The target is an RNA-binding protein from Methanomicrobiales, and the sequence used here may be just one domain of it. The binder, an antibody Fv, sits on a site made of strands, loops and a helix, where exposed hydrophobic side chains lie among lysines and acidic residues.

Target sequence: MEKKKKMSDTAYHELKPTIWIGKHGVTDTIIDEIRLQVKTRDAIKIKWLSSIEINPQSIVKDSGTTLLQIRGRTMVIKKKENK

Starting design: VH: QVQLQESGPGLVAPSQSLSITCTVSGFSSTLPDVNWVRQPPGKGLEWLGMILSSGSTDYNSALKSRLSISKDNSKSQVFLKMNSLHTDDTARYYCARGHNNIMGYWGQGTTVTVSS VL: DIVLTQSPASLSASVGETVTITCRASGNVEEFLAWYQQKQGKSPQLLVYYISNLADGVPSRFSGSGSGTQYSLKINSLQPDDFGSYYCQHNYLTDTFGGGTKLEIK

Backbone model:
């Protein structure tokens, strides 16, 4: 019956960040990279510089993804599911 | 597949200006972020600057007063201009594409010699 | 500005050996560190990004590690194709490359 397990905080902690948001902030290129990675991965982790401000809701809106977790300077997202 | 190709003058006299064109292909809509890097003969890599897809620029602070990076989206070209050349500017010049200046795709480079 | 100091500047090794190249940063780069390989006469190629992520097509005998100011690239079981120069790069506040490490066949 249940084919999928809900990811836990432990599973998110073990994800290796594959996108870093650097000194130029959230660029169109970063959004494009997010779109590419979520096509082939169940979830991805994004990390950003301590000296910049980001808006996680804007990132998921612009990339068409779902926010799963925010912790410190990281966020975990997945592809938005179609109906 | 993204591809980049540099085109430059080969030989330039001191005190003149250098202009190099990077032609970018294999992208789907607008020009990506593009970096410029040079390598003097037998020496290491030096980042010169970049232009973002948005058109914003960022430069190596030591060279900023002599550098200008611009682009033409309609021709899929990025331009590097460097003024007030001296012989230490002799190098192979590369353009490279990536995000956050992590350069995943590189051109072949073009050699520029600054000599009288 | 953050300066990257690579060591050694050059080393000689034999096919089959394991080597480690280091990159020391003058300040914290917050894990924004990449490694590039440049074979003689060729353009640089991305090898490792964000400390330890292998670029597409890079063999698993390459591995990156480090934190804070100390970073390493390890190459297990050297192959003839691995000889060349290696550069670390950060893009934290400013972009800079390390001075390079030339890996030569013994």
């Amino acid at each position: 019956m249940e084919k999928k397990k809900k990811m836990s905080d432990t599973a998110y902690h073990e994800l290796k960040p594959t996108i870093w948001i650097g000194k130029h902030g959230v660029t169109d290129t970063i959004i494009d990279e997010i779109r590419l990675q979520v096509k082939t991965r169940d979830a991805i982790k994004i990390k950003w510089l301590s000296s910049i401000e980001i808006n996680p809701q804007s990132i998921v809106k612009d990339s068409g993804t779902t926010l799963l977790q925010i912790r410190g300077r990281t966020m975990v997202i997945k592809k938005k599911e179609n109906k | 597949q993204v591809q980049l190709q540099e085109s430059g003058p080969g030989l330039v006299a001191p005190s003149q200006s250098l202009s190099i064109t990077c032609t970018v292909s294999g992208f789907s809509s607008t020009l990506p972020d593009v970096n410029w890097v040079r390598q003097p003969p037998g020496k290491g890599l030096e980042w010169l600057g970049m232009i973002l897809s948005s058109g914003s620029t960022d430069y190596n602070s030591a060279l900023k007063s002599r550098l200008s990076i611009s682009k033409d989206n309609s021709k899929s070209q990025v331009f590097l201009k460097m003024n007030s050349l001296h012989t230490d500017d002799t190098a192979r010049y590369y353009c490279a594409r990536g995000h956050n200046n992590i350069m995943g795709y590189w051109g072949q480079g073009t050699t520029v010699t600054v000599s009288s | 500005d953050i300066v990257l100091t690579q060591s050694p500047a050059s080393l000689s090794a034999s096919v089959g050996e394991t080597v480690t190249i280091t990159c020391r940063a003058s300040g914290n780069v917050e894990e924004f560190l990449a490694w590039y390989q440049q074979k003689q006469g060729k353009s640089p190629q991305l090898l490792v990004y964000y400390i330890s992520n292998l670029a597409d097509g890079v063999p698993s005998r390459f591995s990156g590690s480090g934190s804070g100011t100390q970073y390493s690239l390890k190459i297990n079981s050297l192959q003839p194709d691995d000889f060349g120069s290696y550069y670390c790069q950060h893009n934290y506040l400013t972009d800079t490359f390390g001075g390079g490490t030339k890996l030569e066949i013994k």

Residues are numbered sequentially along each chain, not by an antibody scheme. Binder residues carry a VH or VL label, and the rest belong to the target. Every structure and effect described here comes from computer prediction, not measurement.

At the outset, VL covers Trp20 and Leu49 and pairs acidic side chains with Lys23 and Lys47, while VH meets His24 and the helix around Thr29 and Glu33. Each design is built on the template, meaning the best design so far, and compared with it.

## Design 1: VL Tyr50Gln

VL Tyr50, in CDR-L2, rests against Trp20. Computed against the template, Tyr50Gln is negative for binding. Glutamine still reaches Trp20, but a slim, polar side chain is probably a poorer partner for the indole than an aromatic ring. The tyrosine stays.

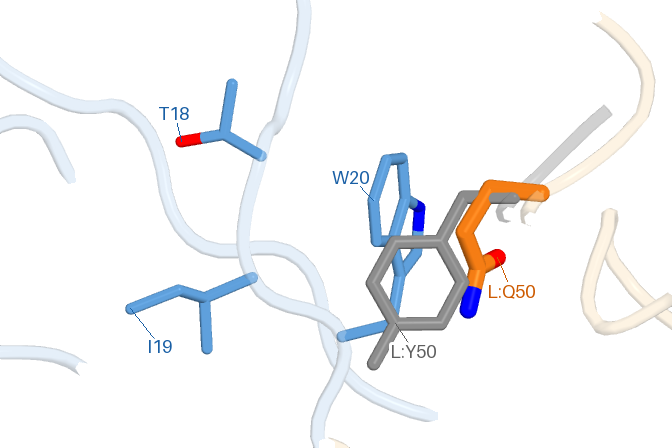
VL Tyr50Gln beside Thr18, Ile19 and Trp20, with the old side chain gray, the new one orange and target residues blue. The close-ups each come from a single predicted structure, whose polar contacts are dashed; the text counts only contacts that most of the models share.

## Design 2: VL Tyr92His

VL Tyr92, in CDR-L3, lies against Leu49. Where Tyr92His is made, predicted affinity is preserved. Histidine makes the same contact, so a smaller ring seems to be enough. A tie leaves the template unchanged.

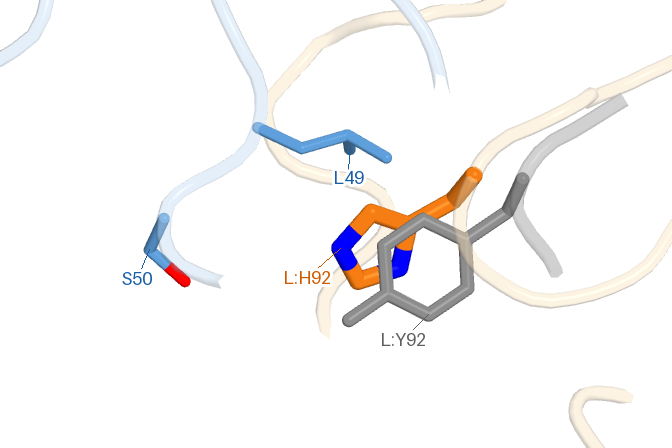
VL Tyr92His with Leu49 and Ser50.

## Design 3: VH Leu52Asp, VH Ser53Asp, VL Asn91Asp

In CDR-H2, VH Leu52 leans on His24 and VH Ser53 grazes Asp28 and Thr29, while VL Asn91 brushes Lys23. When all three become aspartate, modelled binding gets worse, and the set is dropped.

VH Asp52 trades packing for a hydrogen bond to His24, and VH Asp58 loses its own bond to that residue. VH Asp53 meets Thr27 and bonds to the Asp28 backbone, but puts two negative charges close together. VL Asp91 makes only glancing contact. Repulsion and the disturbance around His24 are plausible costs, though they can't be separated.

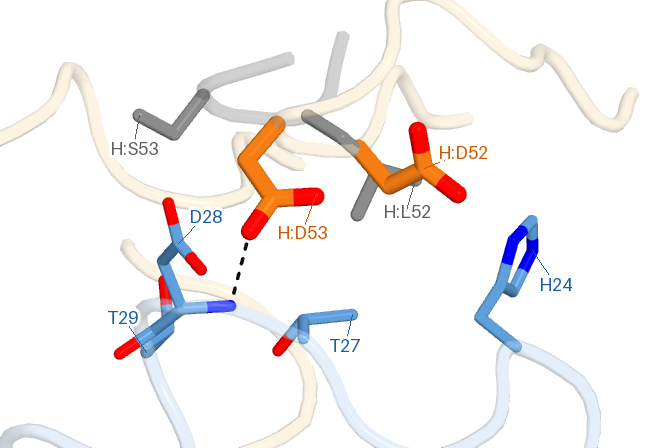
VH Ser53Asp and VH Leu52Asp with His24, Thr27, Asp28 and Thr29.

## Design 4: VH Leu31Phe

VH Leu31, in CDR-H1, has no consistent contact with the target. The Leu31Phe variant's predicted engagement intensifies, and it becomes the template. The phenylalanine only skims Thr29, but neighboring VH Thr30 gains a hydrogen bond to Asp32. The benefit may be indirect, with the larger ring settling the loop against the helix.

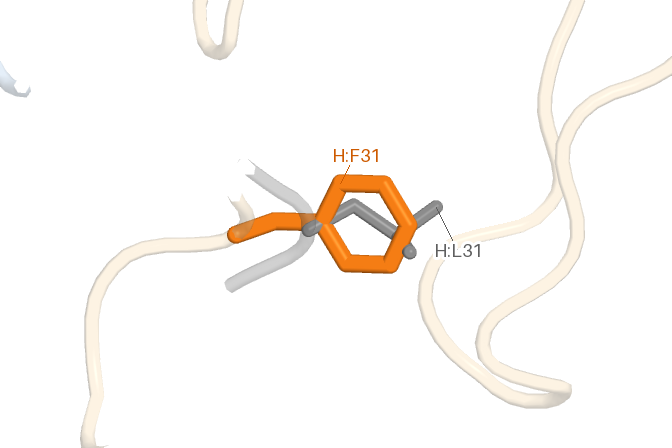
VH Leu31Phe, with no target residue near enough to be drawn.

## Design 5: VL Thr94Ser

VL Thr94, in CDR-L3, just brushes Lys23. Computed against the template, Thr94Ser is flat for binding. Serine brushes the lysine too, suggesting the lost methyl group matters little. Elsewhere, VL Asn53 settles against Lys16, to no clear benefit. The template stands.

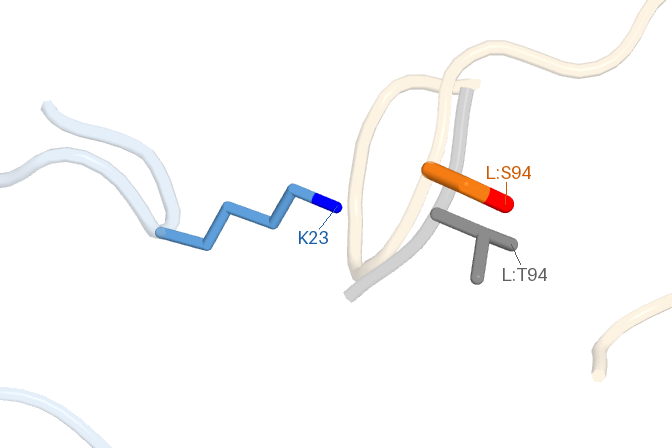
VL Thr94Ser next to Lys23.

## Design 6: VL Phe32Trp

VL Phe32, in CDR-L1, nestles against Trp20, Ile21, Gly22 and Leu49. With Phe32Trp, predicted affinity holds level. Tryptophan keeps the first three contacts but gives up Leu49, so the bigger ring appears to fit without adding anything. Phenylalanine is retained.

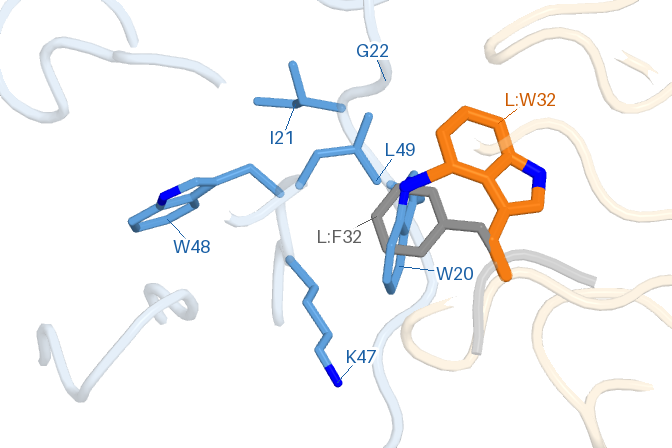
VL Phe32Trp among Trp20, Ile21, Gly22, Lys47, Trp48 and Leu49.

## Design 7: VL Glu31Asp, Phe32Thr and Asn91Asp

VL Glu31 forms a salt bridge with Lys47, VL Phe32 spans the patch from Trp20 to Leu49, and VL Asn91 lightly touches Lys23. With all three substitutions, modelled binding stays where it was, as does the template.

VL Asp31 keeps the bridge and adds contact with Trp20. VL Thr32 holds on to Trp20 alone, while VL Asp91 now forms a salt bridge with Lys23. The new charge pair may offset the lost packing, or the ring may matter less than its contacts suggest.

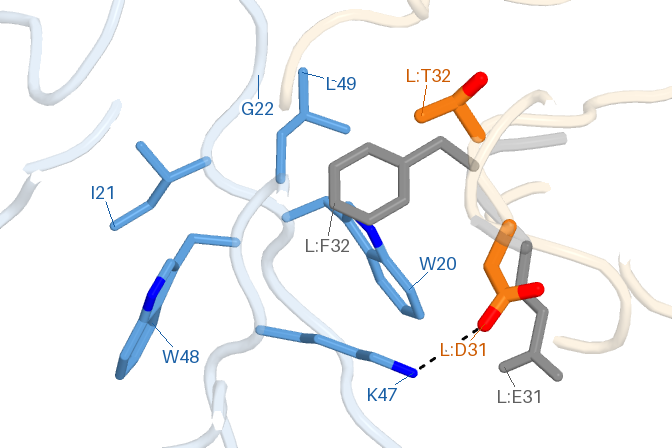
VL Phe32Thr and VL Glu31Asp with Trp20, Ile21, Gly22, Lys47, Trp48 and Leu49.

## Design 8: VH Gly98Thr, VH His99Gln, VL Leu93Asp

In CDR-H3, VH Gly98 makes no lasting target contact, and VH His99 touches and hydrogen-bonds to Glu33. VL Leu93 bonds to Lys23 through its backbone. This variant's engagement with the target likely strengthens, and all three substitutions enter the template.

VH Gln99 keeps both interactions with Glu33 and adds a bond to the Thr29 backbone. VL Asp93 keeps its backbone bond, and framework residue VL Tyr49 comes to rest on Trp20. VH Thr98 stays out of contact, though replacing glycine could stiffen the loop. No one substitution can be given the credit.

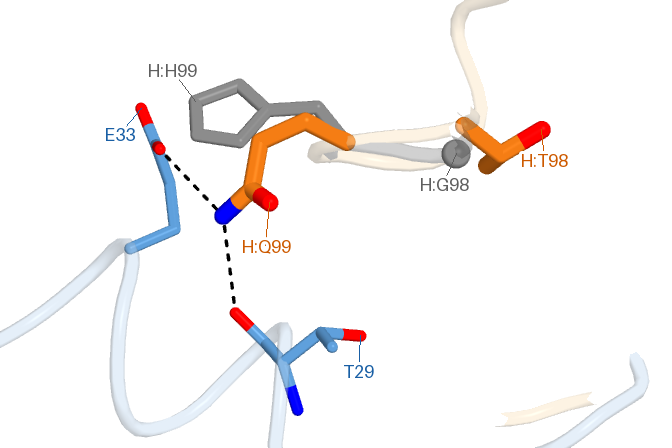
VH His99Gln and VH Gly98Thr with Thr29 and Glu33.

## Design 9: VH Gln99Asn

VH Gln99 links the Thr29 backbone and Glu33, and Gln99Asn shortens it by one methylene. The computed result is flat for binding. Asparagine loses both hydrogen bonds and only grazes Glu33, which suggests those bonds are not essential. Glutamine remains in the template.

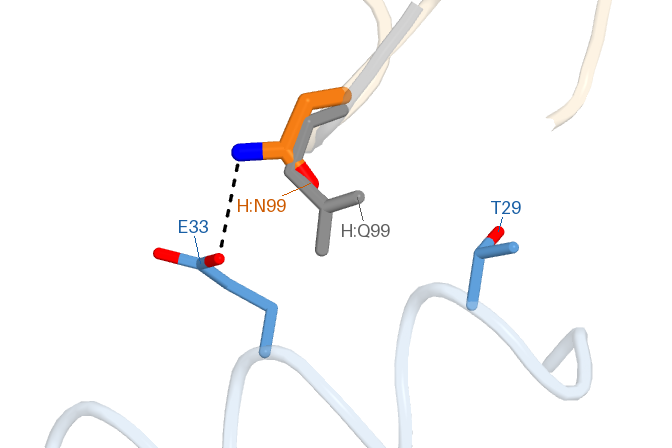
VH Gln99Asn with Thr29 and Glu33.

## Design 10: VH Ser29His, VH Asn101Thr, VL Thr94Ser

VH Ser29 has no regular target partner, VH Asn101 hydrogen-bonds to the Trp20 backbone, and VL Thr94 skims Lys23. Where these substitutions are made, predicted affinity is preserved, and none is adopted. VH His29 only just reaches Asp32 and Arg35, VH Thr101 keeps the bond, and VL Ser94 behaves as before. The interface changes little, which fits the tie.

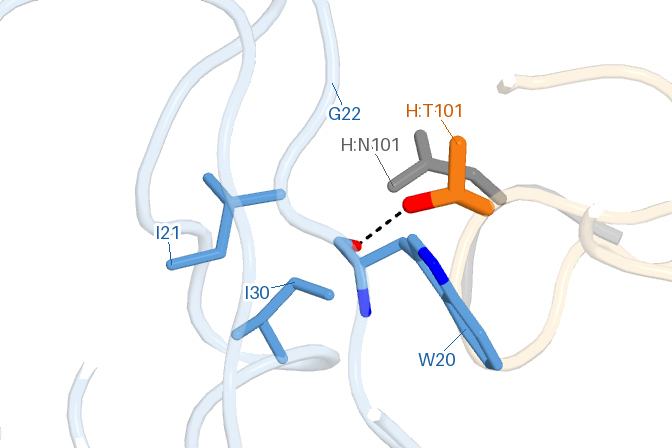
VH Asn101Thr near Trp20, Ile21, Gly22 and Ile30.

## Design 11: VH Asn101Thr, VL Glu31Asp, VL Ser52Asp

The template has VH Asn101 bonded to the Trp20 backbone, VL Glu31 paired with Lys47, and VL Ser52 grazing Lys16. When it comes to this trio, modelled binding stays put, so the template does too. This time VH Thr101 loses the backbone bond. VL Asp31 keeps its salt bridge and VL Asp52 forms one with Lys16. The gain and loss may cancel, or both may be small.

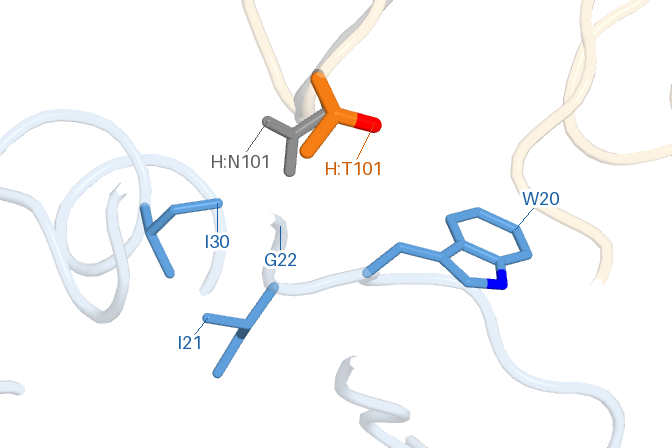
VH Asn101Thr with Trp20, Ile21, Gly22 and Ile30.

## Design 12: VL Thr94Ser

VL Thr94 still sits at the edge of Lys23, and Thr94Ser is now tried alone on the current template. Engagement likely remains steady. Serine makes the same faint contact, so either small hydroxyl side chain seems to serve. Threonine stays.

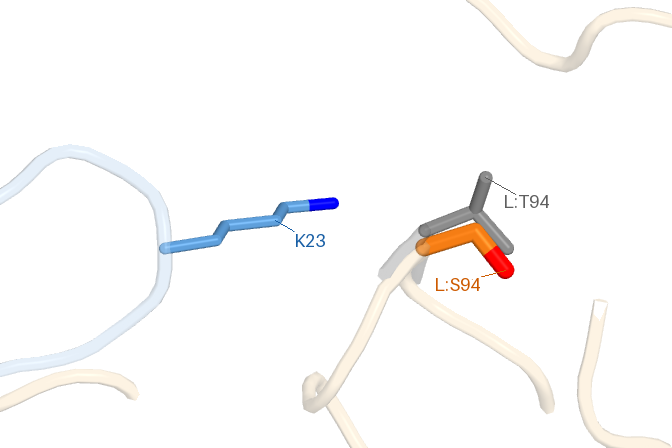
VL Thr94Ser beside Lys23.

## Design 13: VL Ser52Asp

VL Ser52, in CDR-L2, makes only light contact with Lys16. On its own, Ser52Asp is computed to be neutral for binding and is not kept. The salt bridge to Lys16 forms again, while VH Asn100 loses contact with Glu33. Charge pairs at an interface's rim often add little, since water already solvates both partners, and that may apply here.

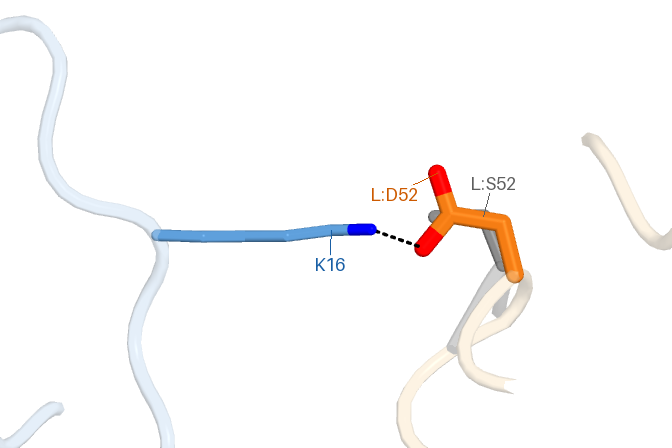
VL Ser52Asp with Lys16.

## Design 14: VH Asn101Ile, VL Glu30Ala, VL Asp93Asn

VH Asn101 bonds to the Trp20 backbone, and VL Asp93 uses its own backbone to bond to Lys23. VL Glu30, in CDR-L1, lies against Leu49 and Ser50, hydrogen-bonds to Ser50's side chain and backbone, and forms a salt bridge with Arg73. With these three replaced, predicted affinity slips, and the template is kept.

VL Ala30 retains only a faint touch on Leu49. VH Ile101 exchanges its bond for packing on Trp20, and VL Asn93 keeps the backbone bond but lacks the charge. New contacts from VH Asn100 to Trp20 and VL Tyr50 to Lys47 don't make up the difference. Losing the glutamate's network is the likeliest cause, though it isn't tested alone.

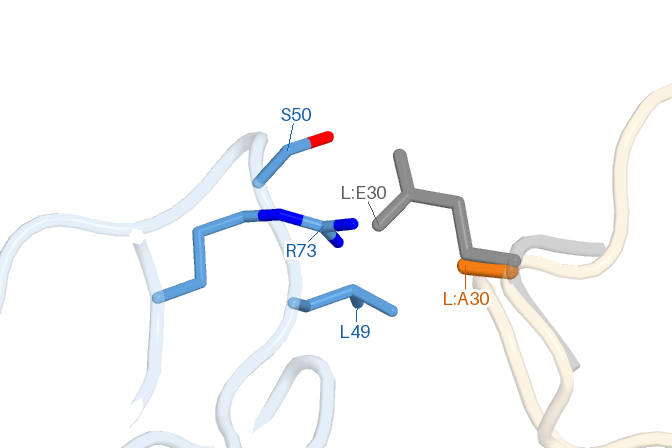
VL Glu30Ala with Leu49, Ser50 and Arg73.

## Design 15: VH Phe31Val, VH Asp33Gln, VL Tyr50Leu

VH Phe31 skims Thr29, VH Asp33 touches and hydrogen-bonds to it, and VL Tyr50 rests on Trp20. With all three substituted, modelled binding gets worse, and the design is set aside.

VH Val31 drifts out of contact, VH Gln33 loses the Thr29 bond, and the bond from VH Thr30 to Asp32 disappears. VL Leu50 spreads along Pro17 to Trp20, and CDR-H3 and VL Glu30 pick up contacts, but VL Tyr49 leaves Trp20. A looser hold on the helix and the loss of aromatic partners for Trp20 could both contribute.

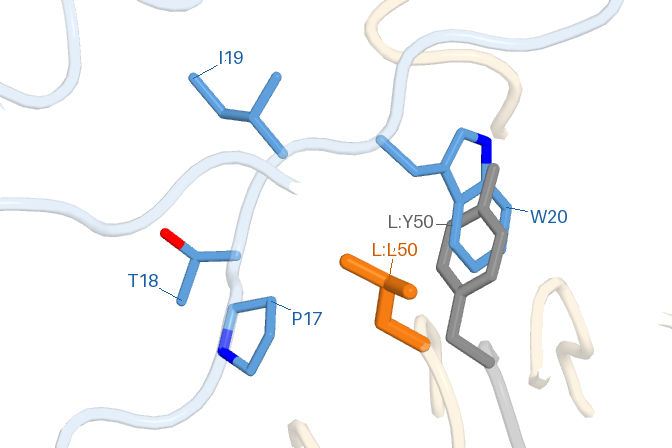
VL Tyr50Leu along Pro17, Thr18, Ile19 and Trp20.

## Design 16: VL Ser52Glu

Ser52Glu puts a longer, acidic side chain where VL Ser52 grazes Lys16. The variant's engagement likely remains steady, and it is not adopted. Glutamate forms a salt bridge with Lys16, while VH Gln99 loses its packing against Glu33. As with aspartate, the bridge seems to bring no net benefit.

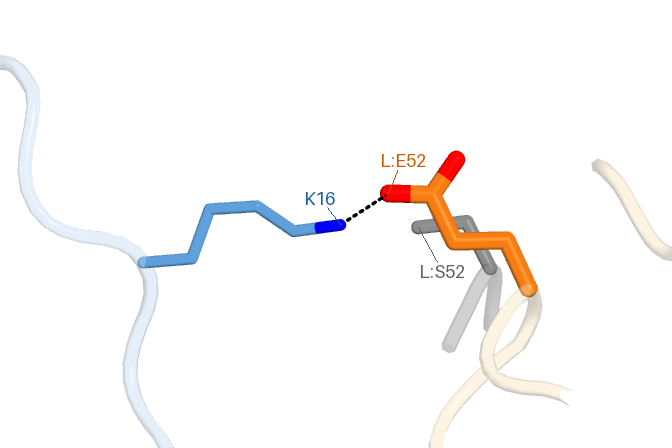
VL Ser52Glu with Lys16.

## What this target wants

The best design overall is design 8, carrying VH Leu31Phe, VH Gly98Thr, VH His99Gln and VL Leu93Asp. It is predicted to bind far better than the start, with moderate confidence in the modelled interface.

Final design: VH: QVQLQESGPGLVAPSQSLSITCTVSGFSSTFPDVNWVRQPPGKGLEWLGMILSSGSTDYNSALKSRLSISKDNSKSQVFLKMNSLHTDDTARYYCARTQNNIMGYWGQGTTVTVSS VL: DIVLTQSPASLSASVGETVTITCRASGNVEEFLAWYQQKQGKSPQLLVYYISNLADGVPSRFSGSGSGTQYSLKINSLQPDDFGSYYCQHNYDTDTFGGGTKLEIK

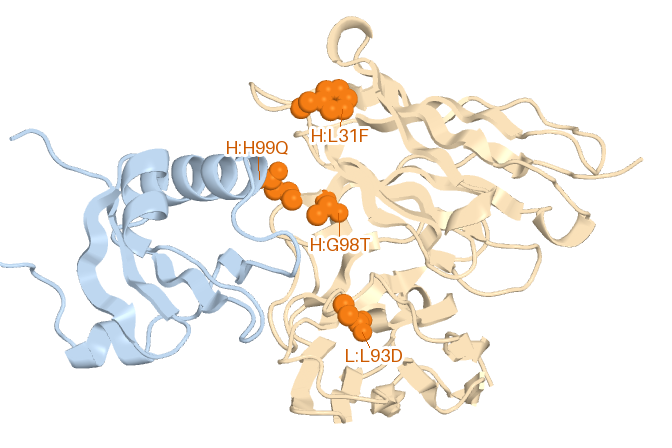
The whole final complex, with the target pale blue, the binder pale orange and side chains that differ from the start as orange spheres.

The predictions favor aromatic cover for Trp20, especially tyrosine at VL 50, joined by VL Tyr49 and VL Phe32. For Leu49, either tyrosine or histidine serves at VL 92. The target's basic residues are met by acids: VL Glu30 at Arg73, glutamate or aspartate at VL 31 for Lys47, and VH Asp58 at Lys23.

Along the helix, the models favor phenylalanine over leucine at VH 31, with VH Thr30 and VH Asp33 bonding to Asp32 and Thr29. VH Met50 and VH Leu52 give His24 hydrophobic neighbors, and VH Asn100 and VH Asn101 bond to the backbone around Trp20. VH Thr98, VH Gln99 and VL Asp93 are favored as a set, although asparagine does about as well at VH 99.

The clearest thing to avoid is glutamine at VL 50. On the weaker evidence of combined substitutions, the predictions also discourage an acid beside Asp28, stripping VL Glu30 of its side chain, and disturbing CDR-H1's bonds to the helix. A bigger ring at VL 32 or a salt bridge to Lys16 brings no predicted gain.